Nanobody recognition of a Nonomuraea NlpC family hydrolase

A protein surface that mixes charges, nonpolar side chains and exposed backbone sets a binder competing demands, since each group gives up water at a different cost. The site considered here, on a cell wall-associated NlpC family hydrolase from Nonomuraea, has all three. Every structure and outcome below is a prediction, with no measured affinity behind it.

Target sequence: MTRKRPALAAVLLFCCMGSGYESVNAGERALNAALEMRGVPYSWGGGGANGPSFGIGRGATTVGFDCSGLTQYAWARAGVRIKRTARGQWRNGWPVPEGQVRPGDLVFYDSNPVSPGPEHVGIAVDGERIVHASSTGGFVTFAPLVRRGYMGAVRPAETAPTTSEAATG

Starting nanobody: QVQLQESGGGLVQAGGSLRLSCAASGYSVSNFIVGWYRQAPGKEREFVAAIFRRGITVYADSVKGRFTISRDNAKNTVYLQMNSLKPEDTAVYYCAATNRYDENPRRYWGQGTQVTVSS

Structure prediction before any mutation:
Amino acid sequence: MTRKRPALAAVLLFCCMGSGYESVNAGERALNAALEMRGVPYSWGGGGANGPSFGIGRGATTVGFDCSGLTQYAWARAGVRIKRTARGQWRNGWPVPEGQVRPGDLVFYDSNPVSPGPEHVGIAVDGERIVHASSTGGFVTFAPLVRRGYMGAVRPAETAPTTSEAATG
Amino acid sequence: QVQLQESGGGLVQAGGSLRLSCAASGYSVSNFIVGWYRQAPGKEREFVAAIFRRGITVYADSVKGRFTISRDNAKNTVYLQMNSLKPEDTAVYYCAATNRYDENPRRYWGQGTQVTVSS
């Protein structure tokens, strides 16, 4: 159970981001945008800030979202730009301690034991469920928040959009 | 159970127009993600167009500017307006839907309607 808090080690890497842990309304707007996409197909490499799209590779013939494309769409609707990949999203937000997850928080999972980074991301509905683009052949749907591979949660800033200039910060 | 019924197919000359309809029963079409697909003989089924929430639409490149997808919630129907038809548009056209509220979302398919474009 204590292994679900690796995000504490990452807190020191983000100390220059400021102290904005209270993005309540932005998180609710992001969650609502994701919920509107329930039933959209999963597409590998699909979707992003502007909505569903064709993916790549095995997703090239499917219009939809992959896991981090859905989260990018959701937070774009809340006025916040986040990175396109799950790994980028994991690195570029405020860590959320276990038990403090709020609607809209990004929840990360490591489904590949040989890789140290997160392979999957969803959006917290509450303390018990996420909404996510599940996997190839699947759809945007609900899943338990606490499940195999849980790594931790991150909260994007409410009013600080992630821009092309974020690489300078 | 969701049932989808396509209509509006037929034989048309190149340059002509057809409007396909996908009528849903069992649930409101507003609760569904609805798309059109097509399959020519010996080919894989391919995406044509889909309509999502917030007025978002997506089209295959081969039909952009010629086809328009729309939804009429009062008639519980999704339409595909096909203009400037070409012989390569000849195929069986299927509507497909995913119910947004299913615990285990799945795609439902209609039976298909034939579109034949003669040169």
């Amino acid at each position: 159970m204590t292994r679900k808090r690796p995000a504490l080690a990452a807190v020191l890497l983000f100390c220059c981001m400021g102290s904005g842990y209270e993005s309540v309304n932005a998180g609710e707007r992001a969650l609502n945008a994701a919920l509107e996409m329930r039933g959209v197909p999963y597409s590998w490499g699909g979707g992003g800030a502007n909505g569903p799209s064709f993916g790549i590779g095995r997703g090239a013939t499917t219009v939809g979202f992959d896991c981090s494309g859905l989260t990018q769409y959701a937070w774009a609707r809340a006025g916040v730009r986040i990175k396109r990949t799950a790994r980028g999203q994991w690195r570029n937000g405020w860590p959320v301690p276990e038990g403090q997850v709020r609607p809209g928080d990004l929840v990360f999972y490591d489904s590949n034991p040989v890789s140290p980074g997160p392979e999957h991301v969803g959006i917290a509905v509450d303390g018990e469920r996420i909404v996510h683009a599940s996997s190839t052949g699947g759809f945007v749907t609900f899943a338990p928040l606490v499940r195999r591979g849980y790594m931790g949660a991150v909260r994007p800033a409410e009013t600080a959009p992630t821009t092309s200039e974020a690489a300078t910060g | 159970q969701v049932q989808l019924q396509e209509s509006g197919g037929g034989l048309v000359q190149a340059g002509g127009s057809l409007r396909l309809s996908c009528a849903a029963s069992g649930y409101s079409v507003s609760n569904f993600i609805v798309g059109w697909y097509r399959q020519a003989p010996g080919k894989e089924r391919e995406f044509v167009a889909a309509i999502f929430r917030r007025g978002i639409t997506v089209y295959a490149d081969s039909v952009k500017g010629r086809f328009t997808i729309s939804r009429d919630n009062a008639k519980n129907t999704v339409y595909l307006q096909m203009n400037s038809l070409k012989p390569e548009d000849t195929a069986v056209y299927y509507c497909a839907a995913t119910n947004r509220y299913d615990e285990n979302p799945r795609r439902y398919w209609g039976q298909g309607t034939q579109v034949t474009v003669s040169s």

Numbering runs sequentially along each chain, without an antibody scheme. At the outset, the nanobody's CDR2 lies against target Glu36, Val40, Pro52, Val63 and Tyr73. CDR1 meets target Gly39 and Val40, while CDR3 reaches target Arg38, Gly39, Phe139 and Thr141. Each design mutates the baseline, meaning the best nanobody so far.

1. Tryptophan in place of Arg106 is flagged for a possible large loss of affinity. This CDR3 arginine only grazes target Phe139, yet the mutant cannot be placed reliably on the target. The indole may be hard to accommodate, but so slight a contact explains little.

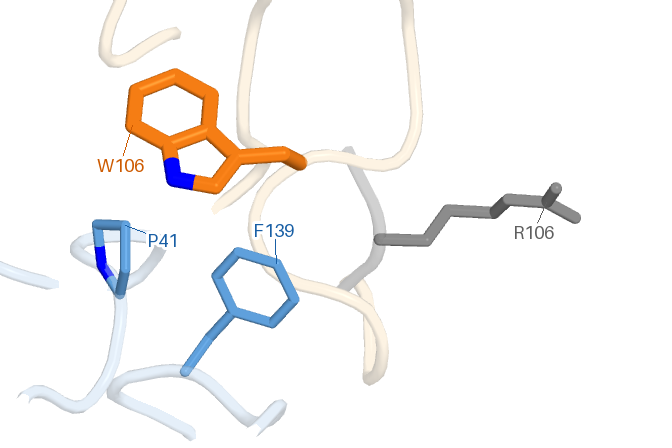
Tryptophan (orange) in place of Arg106 (gray), laid onto the earlier pose, with target Pro41 and Phe139 (blue). Only one of the repeated predictions is pictured each time, with dashes for its possible hydrogen bonds; the text counts only contacts that most of the models share.

2. Phenylalanine in place of Arg100, with valine in place of Arg106, seems to hurt predicted binding. In the baseline, CDR3 Arg100 rests against target Arg38 and hydrogen-bonds to it through its own backbone. The double mutant has no dependable binding mode, and neither mutation can be blamed alone.

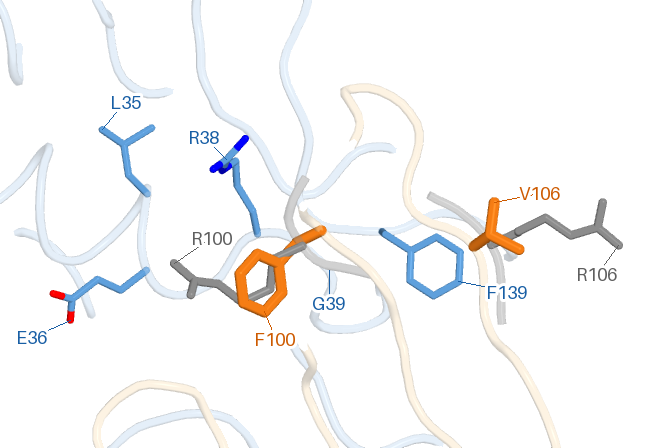
Phenylalanine in place of Arg100 and valine in place of Arg106, with target Glu36, Arg38 and Phe139.

3. The predicted affinity with histidine in place of Glu103 trails that of the baseline. The CDR3 glutamate makes only glancing contact with target Thr141, and the mutant's placement is uncertain. The contacts leave this loss unexplained.

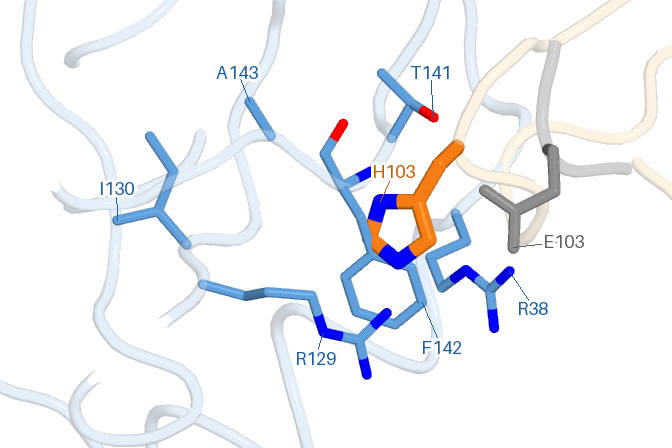
Histidine in place of Glu103, laid onto the earlier pose, with target Arg129, Thr141 and Phe142.

4. With glycine in place of Arg53, binding is expected to strengthen greatly. The CDR2 arginine leans on target Glu36 without forming a salt bridge, whereas glycine merely brushes Glu36 and Met37. Neighboring binder Phe52 gains contact with target Met37, suggesting that the loop settles better without the long side chain. This design becomes the baseline.

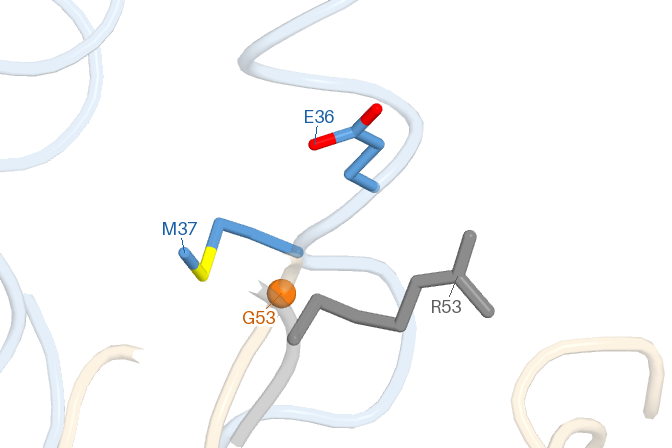
Glycine in place of Arg53, with target Glu36 and Met37.

5. Valine in place of Phe52 signals a possible steep drop in affinity. The CDR2 ring spans a nonpolar patch formed by target Met37, Val40, Pro52 and Val63, and with valine no convincing complex emerges. Valine is also hydrophobic, but probably too short to cover the patch.

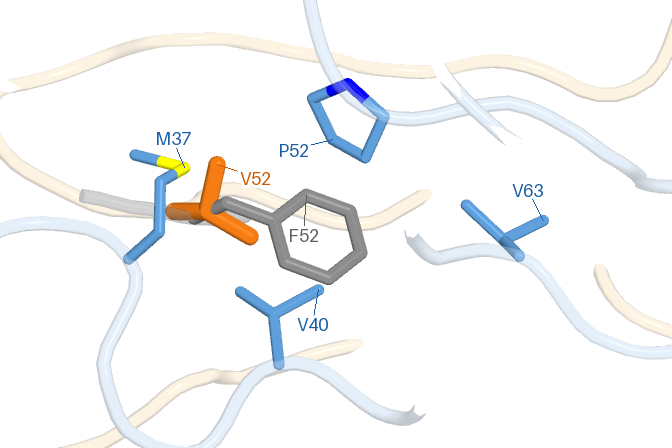
Valine in place of Phe52, with target Met37, Val40, Pro52 and Val63.

6. Asparagine in place of Ile33 seems to help modelled binding greatly. This CDR1 position exchanges packing against target Gly39 and Val40 for a hydrogen bond to the backbone of target Arg38. Binder Thr98 gains a hydrogen bond to the backbone of target Gly39, while binder Ile56 and Pro105 meet target Met37 and Gly39, respectively. An amide plausibly satisfies backbone groups that a hydrocarbon can only cover. Asn33 joins Gly53 in the baseline.

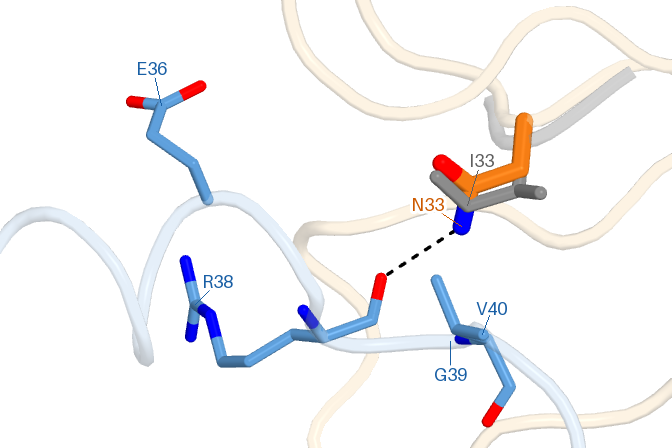
Asparagine in place of Ile33, with target Arg38, Gly39 and Val40.

7. The computed affinity with leucine in place of Asn33 falls far below the baseline's. Leucine lies against target Gly39 and Val40, as isoleucine does, and the hydrogen bonds from binder positions 33 and 98 disappear. New contact between binder Tyr101 and target Arg38 apparently cannot compensate. Since leucine resembles asparagine in shape, polarity is the likely difference.

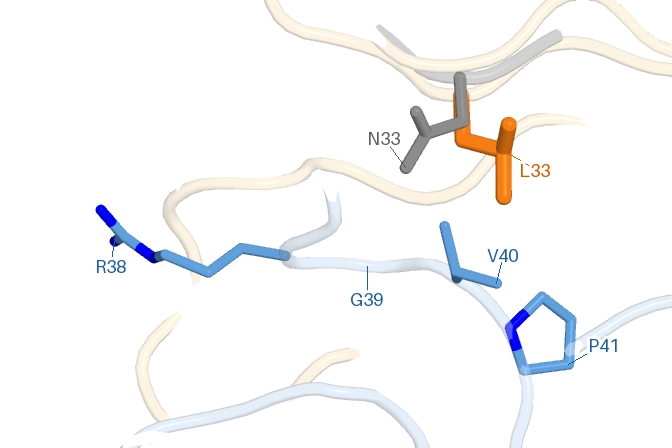
Leucine in place of Asn33, with target Arg38, Gly39 and Val40.

8. With aspartate in place of Asn33, binding is expected to weaken sharply. Asparagine bonds to the backbone of target Arg38, whereas the aspartate design finds no well-defined position. A carboxylate cannot donate a hydrogen bond and is costly to bury, and either property could account for the loss.

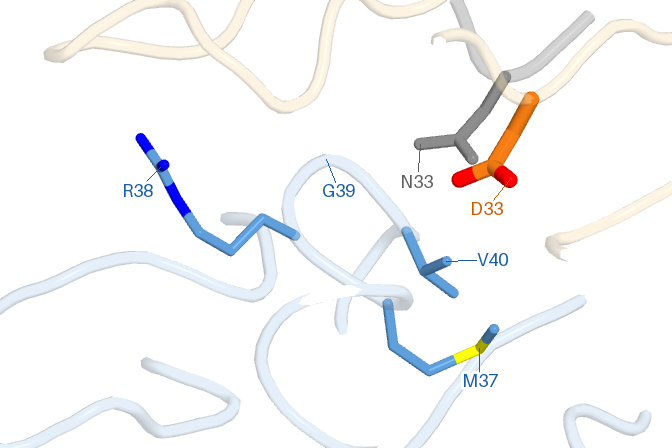
Aspartate in place of Asn33, with target Met37, Arg38, Gly39 and Val40.

9. Phenylalanine in place of Gly53, with leucine in place of Pro105, is flagged for a possible large affinity loss. Binder Phe53 puts bulk back against target Glu36. In CDR3, Leu105 keeps proline's contacts with target Gly39 and Thr141 but trades Phe139 for Arg38. Binder Thr98 loses both its hydrogen bond and its contact with target Phe139. Crowding at position 53 would agree with design 4, although the two mutations are not separated.

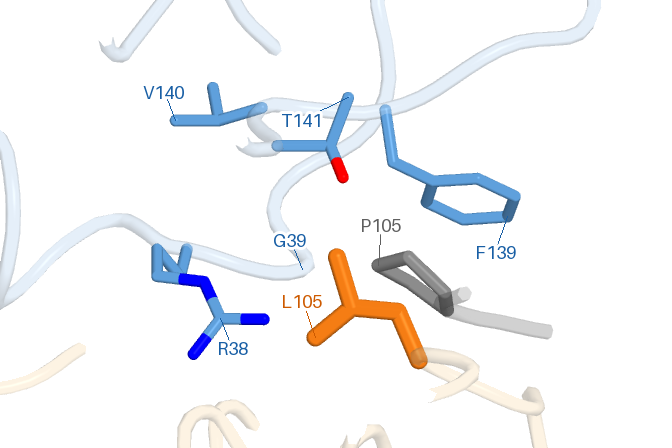
Leucine in place of Pro105, with target Arg38, Gly39, Phe139 and Thr141.

10. Tyrosine in place of Arg54, with glutamine in place of Tyr101, appears to help predicted binding. CDR2 gives up a salt bridge to target Glu36, but its new ring lies against target Ala33, Glu36 and Arg77. In CDR3, either residue at position 101 scarcely reaches target Arg38. Binder Arg100 gains packing against target Glu36, while binder Phe52 and Ile56 leave target Met37. Broader coverage of the helices may outweigh the lost ion pair, but the credit belongs to the mutations jointly. Both enter the baseline.

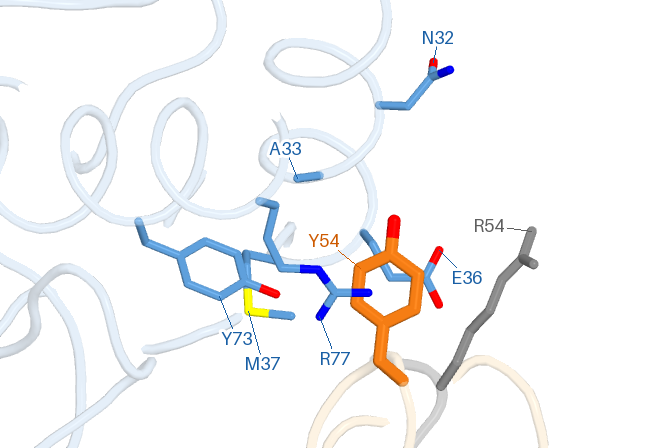
Tyrosine in place of Arg54, with target Ala33, Glu36 and Arg77.

11. The predicted affinity with threonine in place of Arg100 trails the baseline's by a wide margin. Threonine preserves the packing against target Glu36 and the backbone hydrogen bond to target Arg38, but lacks the salt bridge that arginine now makes with Glu36. Nearby hydrogen bonds also shift, with binder Asn33 moving from the backbone of target Arg38 to that of Glu36. Arginine's charge and reach probably both matter.

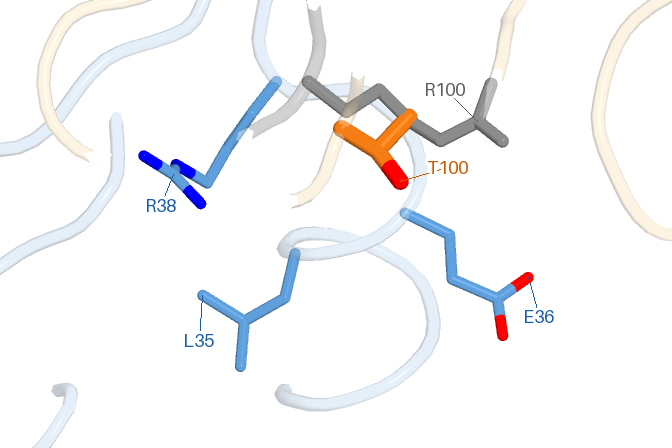
Threonine in place of Arg100, with target Leu35, Glu36 and Arg38.

12. With tyrosine in place of Phe52, modelled binding should persist about unchanged. Both rings cover target Val40, Pro52 and Val63, so the hydroxyl seems tolerated without adding anything. The baseline keeps phenylalanine.

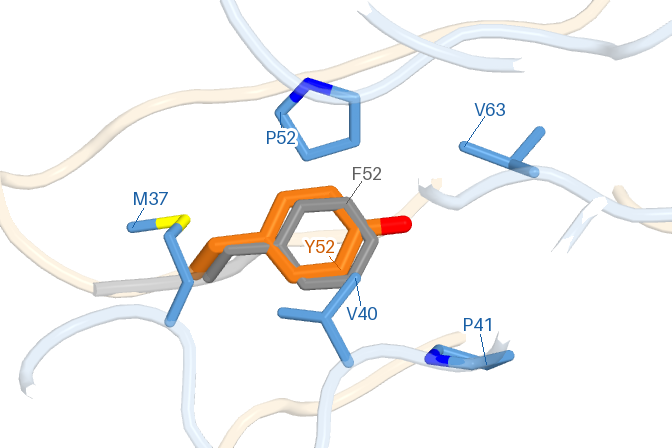
Tyrosine in place of Phe52, with target Val40, Pro52 and Val63.

13. Aspartate in place of Arg100 signals a possible severe loss of affinity. Aspartate forms a salt bridge with target Arg38 but forfeits the backbone hydrogen bond to it, along with the bridge to target Glu36. Binder Glu103 also loses a salt bridge to target Arg129. One new ion pair appears to be a poor exchange for this network.

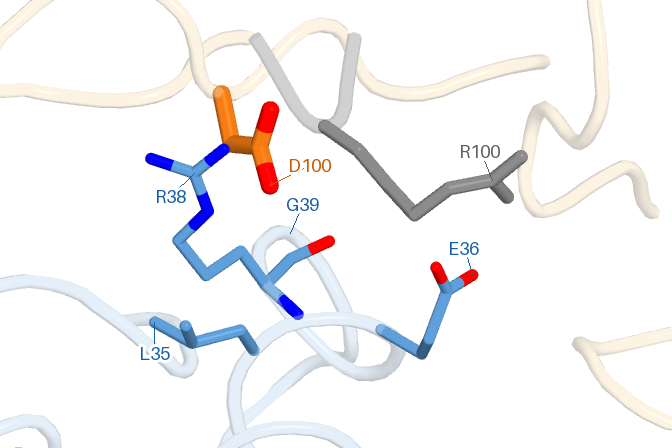
Aspartate in place of Arg100, with target Glu36, Arg38 and Gly39.

14. Phenylalanine in place of Tyr54 seems to do little to predicted affinity. The ring retains contact with target Ala33, Glu36 and Arg77 and adds Met37, which suggests that the hydroxyl is dispensable. Tyrosine stays in the baseline.

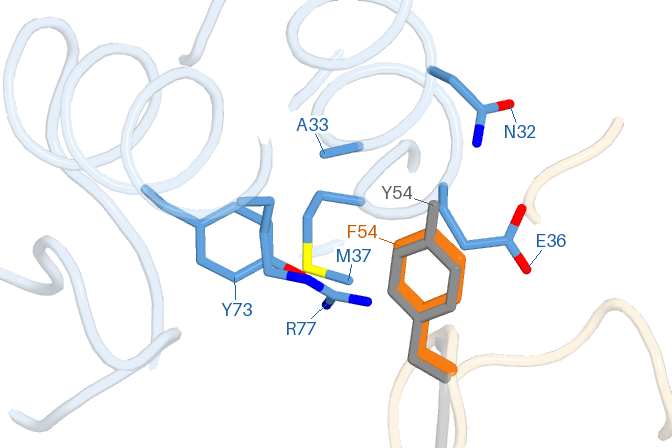
Phenylalanine in place of Tyr54, with target Ala33, Glu36, Met37 and Arg77.

15. The computed affinity with isoleucine in place of Pro105 roughly equals the baseline's. Isoleucine still touches target Gly39 and Phe139 while exchanging Thr141 for Arg38. Elsewhere, CDR3 gains hydrogen bonds to target Glu36 and Arg38 and loses its backbone bond to Thr141. These changes may cancel, and proline is retained.

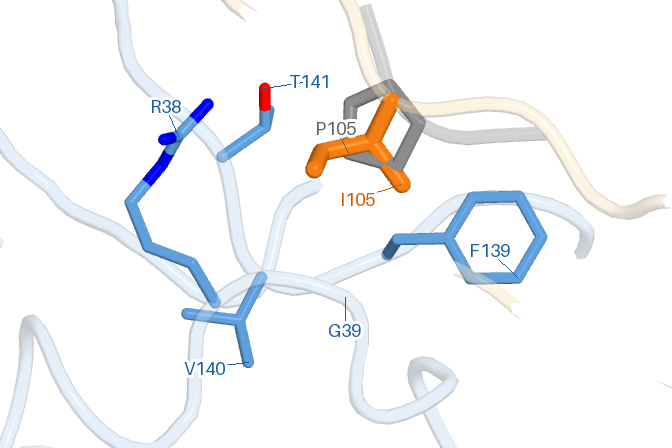
Isoleucine in place of Pro105, with target Arg38, Gly39, Phe139 and Thr141.

16. With arginine in place of Glu103, binding is expected to remain much the same. A salt bridge to target Arg129 gives way to a close approach of like charges, and packing against target Phe142 is lost. The backbone hydrogen bond to target Thr141 survives, but the contacts do not fully explain this tolerance. The baseline stands.

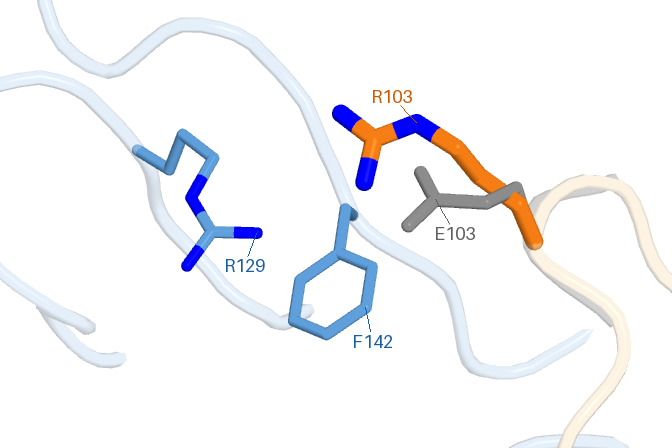
Arginine in place of Glu103, with target Arg129 and Phe142.

The best design overall is design 10, which carries Asn33, Gly53, Tyr54 and Gln101. It is predicted to bind far better than the starting nanobody, and its interface is modelled with confidence.

Final nanobody: QVQLQESGGGLVQAGGSLRLSCAASGYSVSNFNVGWYRQAPGKEREFVAAIFGYGITVYADSVKGRFTISRDNAKNTVYLQMNSLKPEDTAVYYCAATNRQDENPRRYWGQGTQVTVSS

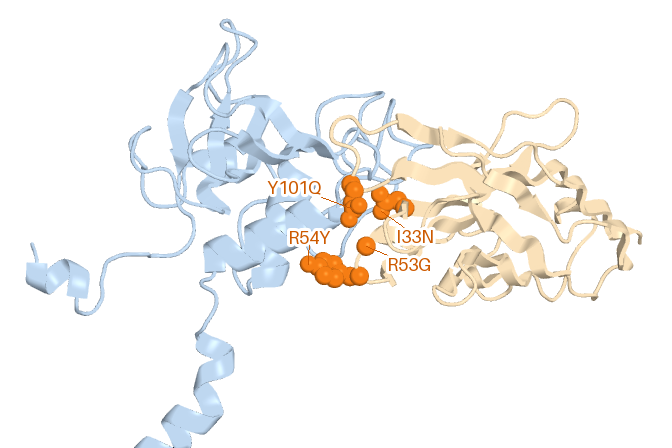
The final complex, with the target pale blue, the nanobody pale orange and side chains that differ from the start as orange spheres.

The predictions favor a binder that offers neutral hydrogen-bonding partners, Asn33 and Thr98, to the backbone of target Arg38 and Gly39. They also favor phenylalanine or tyrosine at binder position 52, over the nonpolar patch, and arginine at position 100, opposite target Glu36. Glycine is preferred at binder position 53, and either ring suits position 54, although the gain there comes from a paired mutation. Binder Phe47, Ile56 and Val58 supply further packing that these designs do not test.

In the final setting, binder position 105 accepts proline or isoleucine, and position 103 accepts glutamate or arginine. The binder choices that the predictions disfavor are an aliphatic or acidic residue at 33, valine at 52, bulk at 53 and short replacements at 100, together with histidine at 103 or tryptophan at 106 in the starting nanobody.